Student: The target is a bacterial YokE-like PH domain-containing protein: MQFKLKEDKILEFLDLNFPQQTFEKGRLLIGQNKRQPLHVYYFGEKFLALLNVNFNTFEYIKVDEVDYNDIKKITLKDGLLFKKMFIETEDFMFNYSTSKALLSDFQNNNFNHFIQNKKERVIFEDGHFI

The starting design is a 68-residue minibinder: NNEMTRKQFEFFKNKLKEIYEAKKNGKLPISDEGVEENRDDIIDVFGEIFTDEMMDELFYLLEKIKKV

Structure prediction before any mutation:
């Protein structure tokens, strides 16, 4: 059981699962949807991945590559108690409300970097990060 | 785990107190809709984790924020 999600450990796991890829710090964002498995996205310029994490234990369940062509738009919104992430695909919208109290060593810094300290920002559109 | 739950509750309680003081002093404009969005999210994520007493404390603080 982990008490905190750690960026270096997640990147190590990604390295093991995708040995032909290079992973860098600062590209992980957590999407929380109620009590479902946590969605930890790696938003690389050339490679997208989605890690599923047990909500209660923080154990890694599975990781999959995400096709850039499946995503139309990603929007971040900084709420009072929750960090909001909206991922639009062709068929539906993923709406995440990630608790600011979630124990991680990366979510706050990475979110602030992606959103450029704005209240709301589109970070991905037309097949690329903006 | 009870320790994680307590830490998350204390974080939210302290944050709401800070937001209350900031709004009261005219330093943070927060709409009633913004408060209600946070209430809905708290219920969705923590409604089965926080005790009724914890939830009541957070809801009390949210109502105070709406009124200042």
């Amino acid at each position: 059981m982990q008490f905190k999600l750690k960026e270096d450990k997640i990147l190590e796991f990604l390295d093991l699962n995708f040995p032909q890829q290079t992973f860098e710090k600062g590209r992980l964002l957590i999407g929380q949807n109620k009590r479902q498995p946590l969605h930890v996205y790696y938003f690389g310029e050339k490679f997208l991945a989605l890690l599923n994490v047990n909500f209660n234990t923080f154990e890694y369940i599975k990781v999959d590559e995400v096709d850039y062509n499946d995503i139309k738009k990603i929007t971040l919104k900084d709420g009072l108690l929750f960090k909001k992430m909206f991922i639009e695909t062709e068929d539906f919208m993923f709406n995440y409300s990630t608790s600011k109290a979630l124990l991680s060593d990366f979510q706050n810094n990475n979110f602030n970097h992606f959103i450029q300290n704005k209240k709301e920002r589109v970070i991905f559109e037309d097949g690329h990060f903006i | 785990n009870n320790e994680m739950t307590r830490k998350q509750f204390e974080f939210f309680k302290n944050k709401l107190k800070e937001i209350y003081e900031a709004k009261k002093n005219g330093k943070l404009p927060i709409s009633d809709e913004g408060v209600e969005e946070n209430r809905d999210d708290i219920i969705d994520v923590f409604g089965e984790i926080f005790t009724d007493e914890m939830m009541d404390e957070l809801f009390y603080l949210l109502e105070k924020i709406k009124k200042v």

Where do they meet?

Tutor: Binder helix 1 lies against target loop residues L80, L81, K100 and A101. Helix 2 also meets L80 and L81, along with K34 and the target's strand residues F82, K84 and S99. The following binder loop reaches target R35 and F55. These structures and all binding outcomes are predictions, with no measurements behind them.

Student: In helix 2, binder I42 rests against target L81 and F82. Is the variant with I to L at position 42 worse at binding than the starting design?

Tutor: No, it is predicted to be better, and becomes the incumbent, the design that further mutations build on. Leucine touches the same residues, so its different branching probably fits this hydrophobic patch more comfortably.

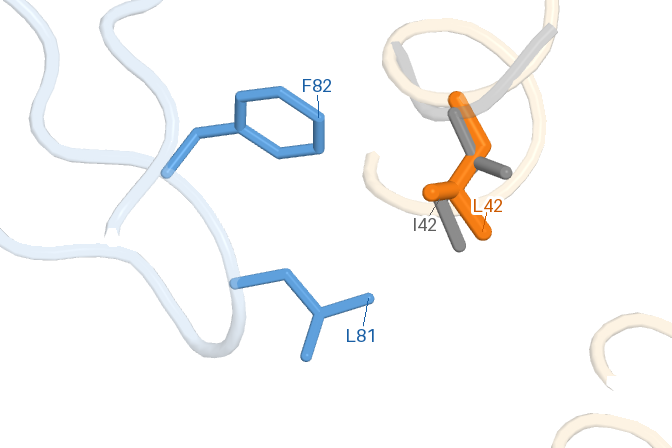
I to L at position 42 beside target L81 and F82, with the old side chain gray, the new one orange and target residues blue. The close-ups each come from a single predicted structure, whose polar contacts are dashed; the text goes by what most predictions agree on, which may be fewer bonds.

Student: Binder loop residue E48 forms a salt bridge with target R35. Does E to Q at position 48 make the binder less effective?

Tutor: No, it is predicted to be about equally effective, so the incumbent stays. Glutamine loses the salt bridge but still touches R35, suggesting that the charge pairing adds little.

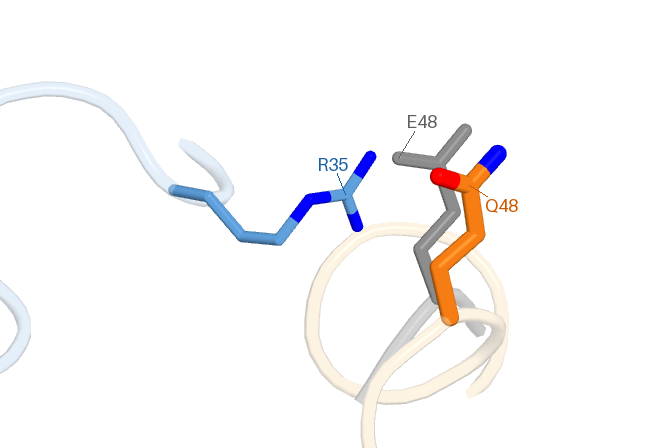
E to Q at position 48, beside target R35.

Student: In helix 2, binder N38 touches target L80 and L81 and hydrogen-bonds to the L81 backbone. Is binding lost with N to R at position 38?

Tutor: Yes, predicted binding declines sharply. No reliable arrangement of the complex emerges, so the new contacts are unknown. Arginine may be too long to replace a compact amide against the backbone.

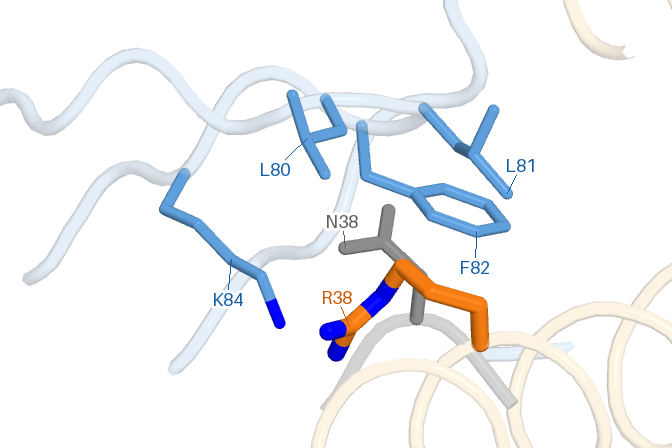
N to R at position 38, with target L80, L81, F82 and K84.

Student: Binder F46, in helix 2, contacts target F82 and S99. How would you describe the impact of F to Y at position 46?

Tutor: Strongly positive, by prediction, and this becomes the incumbent. Tyrosine keeps those contacts and hydrogen-bonds to S99, so its hydroxyl plausibly anchors the ring. Elsewhere, binder Q8 gains a hydrogen bond to the target's A101 backbone, which may also help.

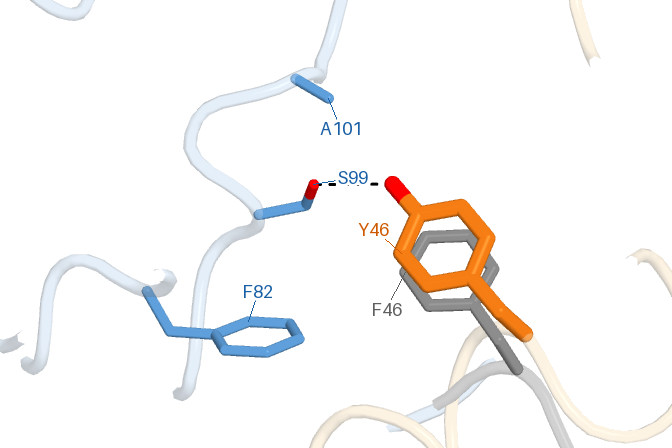
F to Y at position 46, with target F82, S99 and A101.

Student: Binder E21 in helix 1 has no lasting target contact, and loop residue I30 touches target L80. Binder D41 in helix 2 touches target F82, salt-bridges to K84 and hydrogen-bonds to S97. With E to D at position 21, I to V at position 30 and D to N at position 41, does the binder hold on as well as before?

Tutor: Yes, and even better in the prediction, so all three carry forward. Binder D21 stays out of contact, V30 keeps target L80, and N41 keeps only target F82. The contacts don't readily explain the gain, and no single mutation can take credit.

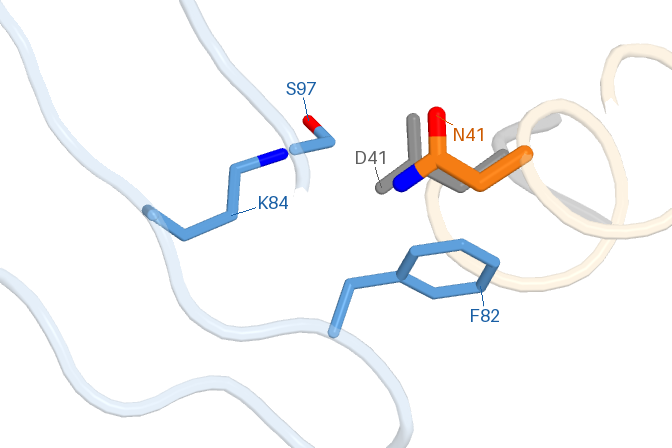
D to N at position 41, with target F82, K84 and S97.

Student: In helix 2, binder G34 grazes target L80 and D40 has no steady partner, while binder E48 now only brushes target R35. Is combining G to M at position 34, D to Q at position 40 and E to Q at position 48 an upgrade?

Tutor: Yes, a predicted upgrade, and the new incumbent. Binder M34 settles against target L80, while Q40 and Q48 add no contacts. Covering that leucine is a plausible benefit, though no variant isolates it.

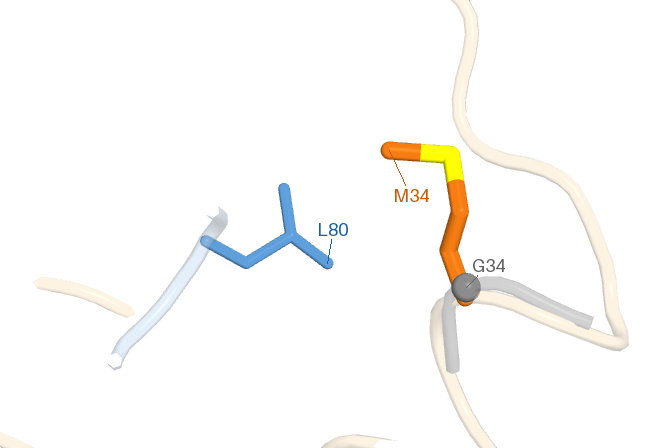
G to M at position 34, beside target L80.

Student: In helix 1, binder Q8 hydrogen-bonds to the target's A101 backbone, and F12 touches target L81 and A101. Binder N38 still bonds to the L81 backbone. Is the variant with Q to L at position 8, F to I at position 12 and N to V at position 38 worse than the incumbent?

Tutor: Yes, it is predicted to be far worse. Binder L8 and V38 keep their neighbours but lose the hydrogen bonds, and I12 no longer reaches target L81. Leaving backbone groups unpaired may be costly, but the effects can't be separated.

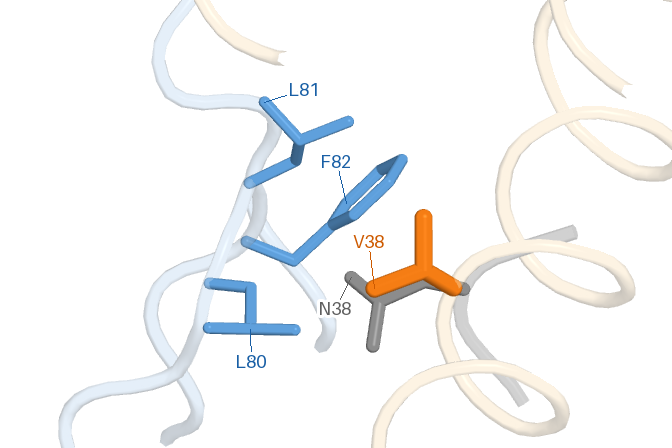
N to V at position 38, with target L80, L81 and F82.

Student: Binder loop residue I49 leans on target R35. Does I to L at position 49 render the binder less effective?

Tutor: No, its computed binding is about the same, and isoleucine stays. Leucine also meets R35, whose flexible side chain probably accommodates either shape.

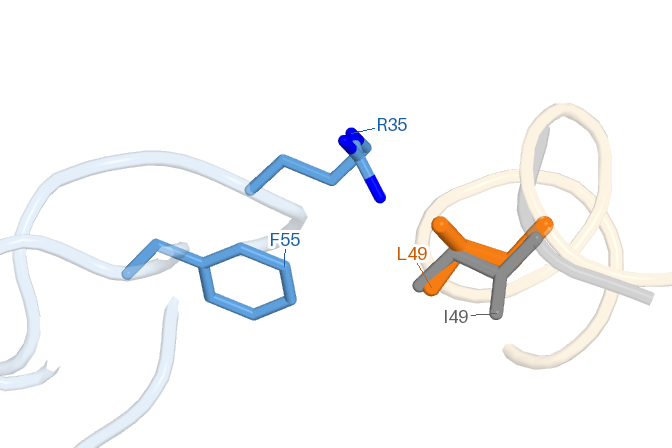
I to L at position 49, with target R35 and F55.

Student: In helix 1, binder F11 touches target K100 and A101, and I19 touches target L80. Binder N38 contacts target L80 and bonds to L81. Is binding lost with F to V at position 11, I to Q at position 19 and N to S at position 38?

Tutor: Yes, modelled binding declines. Binder Q19 gains a hydrogen bond to the target's L80 backbone, but V11 loses target K100 and S38 loses target L81, hydrogen bond included. The shorter side chains at 11 and 38 may simply lack the reach.

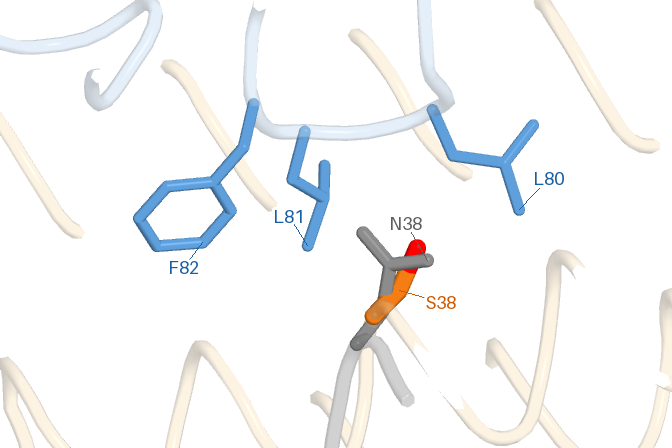
N to S at position 38, with target L80, L81 and F82.

Student: In helix 1, binder M4 touches target F3 and L103. Binder F12 touches target L81 and A101, and K15 meets L81 near target K100. What is the impact of M to E at position 4, F to L at position 12 and K to R at position 15?

Tutor: Negative, most likely, going by the prediction. Binder E4 keeps only target L103, while L12 and R15 keep their partners, with positive charge still near K100. Binder Q8 also loses its backbone hydrogen bond. Putting a charge among hydrophobic neighbours at position 4 may contribute.

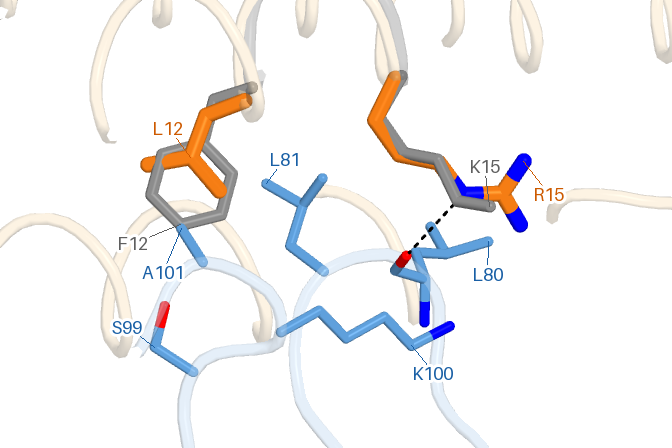
F to L at position 12 and K to R at position 15, with target L80, L81, S99, K100 and A101.

Student: Binder Y46 touches and hydrogen-bonds to target S99. With Y to L at position 46, does the variant hold on as well?

Tutor: No, it is expected to hold on far less well. Leucine loses S99 and only skims target F82, and binder Q8 loses its bond to target A101. Together with the phenylalanine comparison, this suggests that the site favors a hydroxyl held out on a long ring.

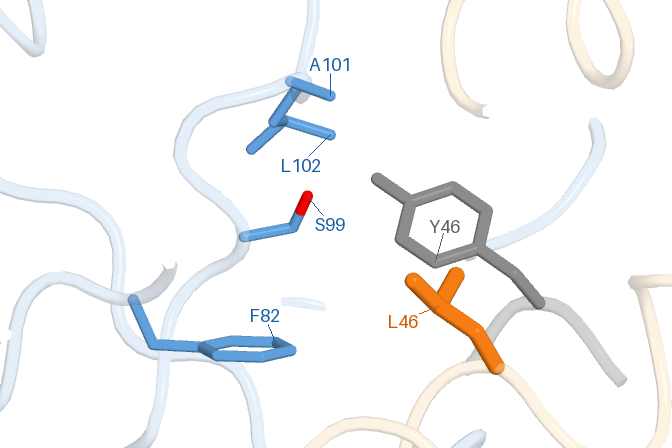
Y to L at position 46, with target F82, S99, A101 and L102.

Student: Binder E10, in helix 1, makes no consistent target contact. Is E to L at position 10 an upgrade?

Tutor: No, it's a predicted sideways move, and isn't kept. Leucine finds no partner either, which probably explains the indifference.

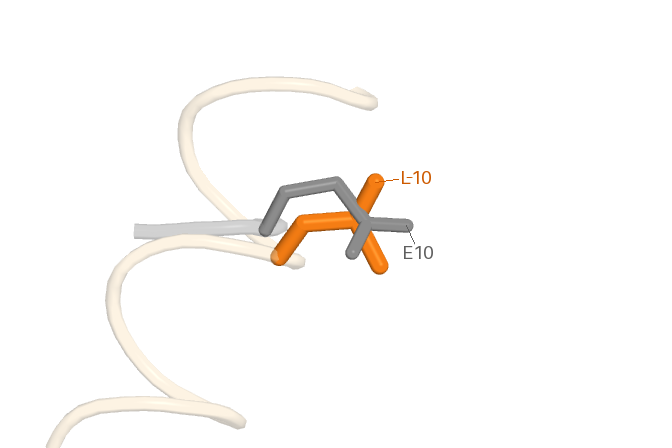
E to L at position 10, with no target residue close enough to draw.

Student: Binder Q48 lightly brushes target R35. Is the variant with Q to R at position 48 worse at binding?

Tutor: No, it is computed to be roughly equivalent, so glutamine stays. Arginine lies against R35 despite their like charges. Negative, neutral and positive residues have now fared similarly here, suggesting that charge matters little.

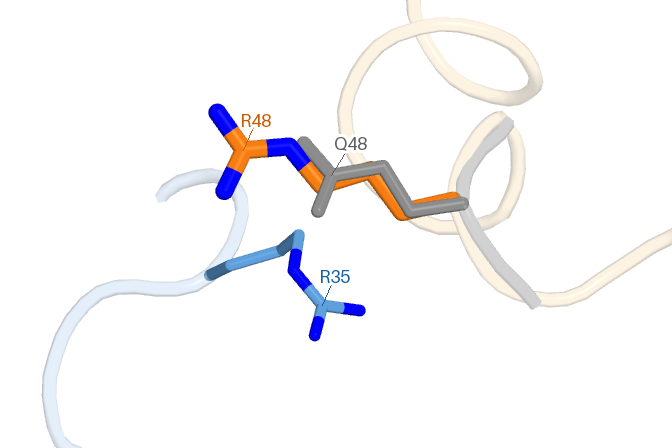
Q to R at position 48, beside target R35.

Student: Binder F11 touches target K100 and A101, L16 in helix 1 touches target L81, and L42 touches target L81 and F82. Do F to N at position 11, L to V at position 16 and L to V at position 42 make the binder less effective?

Tutor: Yes, far less effective in the prediction. Binder N11 bonds to the target's A101 backbone and reaches L103, but binder Q8 loses A101 altogether. Binder V16 keeps target L81, while V42 loses it. Shrinking these side chains together probably loosens the hydrophobic packing.

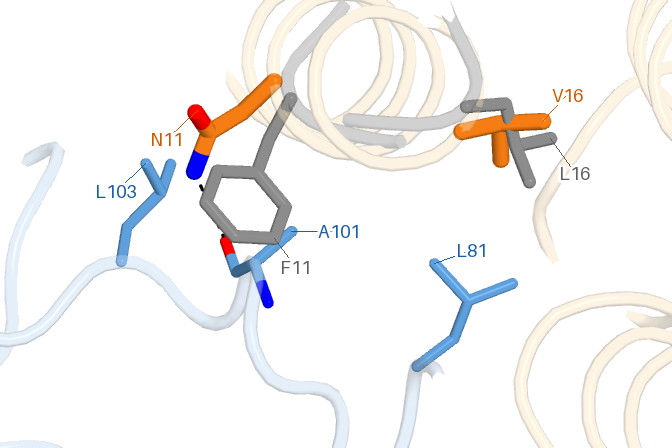
F to N at position 11 and L to V at position 16, with the old binder overlaid on the new pose beside target L81, A101 and L103.

Student: Binder N41 rests on target F82. Is binding lost with N to R at position 41?

Tutor: Yes, predicted binding declines. Arginine keeps F82 and hydrogen-bonds to the backbones of target Q32, N33 and S97. However, binder Q8 loses its bond to target A101, and binder D44 and V45 lose target K34. Accommodating the long side chain may disturb the rest of the interface.

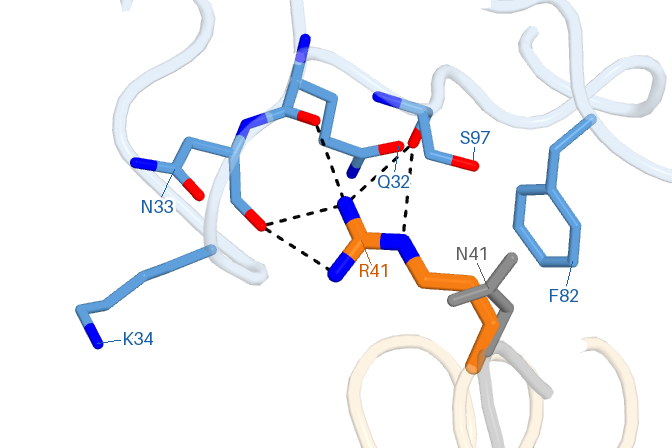
N to R at position 41, with target Q32, N33, K34, F82 and S97.

Student: Binder Q8 bonds to target A101, N41 touches target F82, and L42 touches target L81 and F82. How would you describe the impact of Q to H at position 8, N to S at position 41 and L to W at position 42?

Tutor: Strongly negative, as modelled. Binder H8 loses the backbone bond, and S41 bonds to target K84 while binder E37 loses its salt bridge there. Binder W42 keeps its neighbours, but M34 leaves target L80. Tryptophan's bulk may shift helix 2, although it can't be blamed alone.

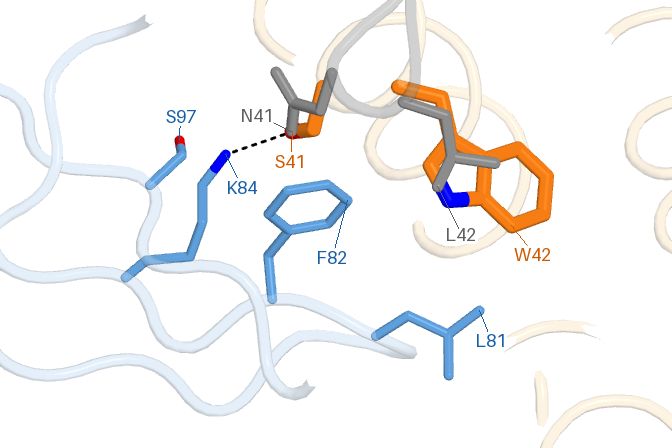
L to W at position 42 and N to S at position 41, with target L81, F82, K84 and S97.

Student: Binder I19 sits against target L80. With I to Y at position 19, does the variant still hold on as well?

Tutor: Yes, about as well by prediction, so the incumbent stays. Tyrosine keeps L80 and hydrogen-bonds to its backbone and to target K100, while binder K15 loses target L81. The new bonds may do little more than replace bonds to water.

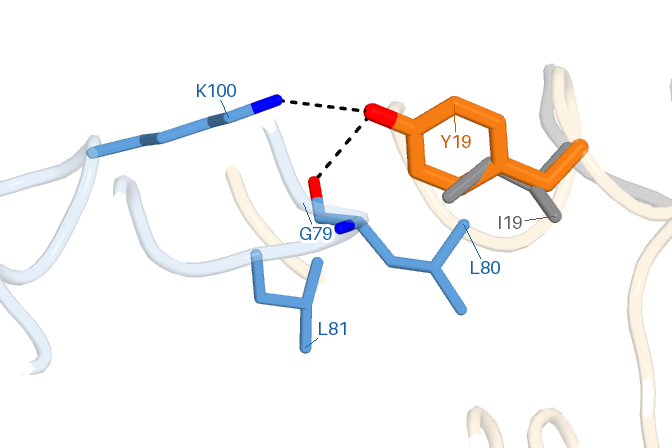
I to Y at position 19, with target G79, L80, L81 and K100.

Student: Which design comes out best overall?

Tutor: The incumbent, which is predicted to bind far better than the start: NNEMTRKQFEFFKNKLKEIYDAKKNGKLPVSDEMVEENRQNLIDVYGQIFTDEMMDELFYLLEKIKKV

It carries D21, V30, M34, Q40, N41, L42, Y46 and Q48, and its interface is modelled with confidence.

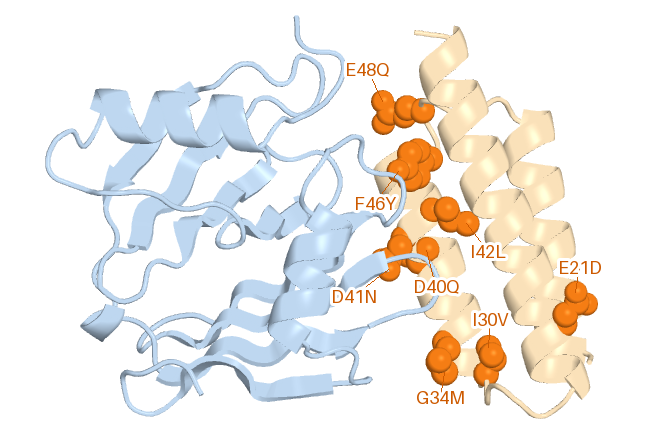
The whole final complex, with the target pale blue, the binder pale orange and side chains that differ from the start as orange spheres.

Student: What does this target want from a binder?

Tutor: The predictions favor well-fitted hydrophobic cover for target L80, L81 and F82. Leucine beats isoleucine at binder position 42, with F12, L16, I19, V30 and M34 around the same patch and F11 against target A101.

They also favor precisely placed polar groups. Binder Y46, bonding to target S99, is the clearest case. The amides of binder N38 and Q8 bond to the backbones of target L81 and A101, though their support comes mostly from combined mutations.

Binder positions 10, 19, 48 and 49 tolerate the single mutations tried. The predictions argue against arginine at 38 or 41 and leucine at 46, and less directly against shrinking the rings at 11 and 12 or changing the size of residue 42. They favor preserving the existing fit over adding hydrogen bonds at its expense.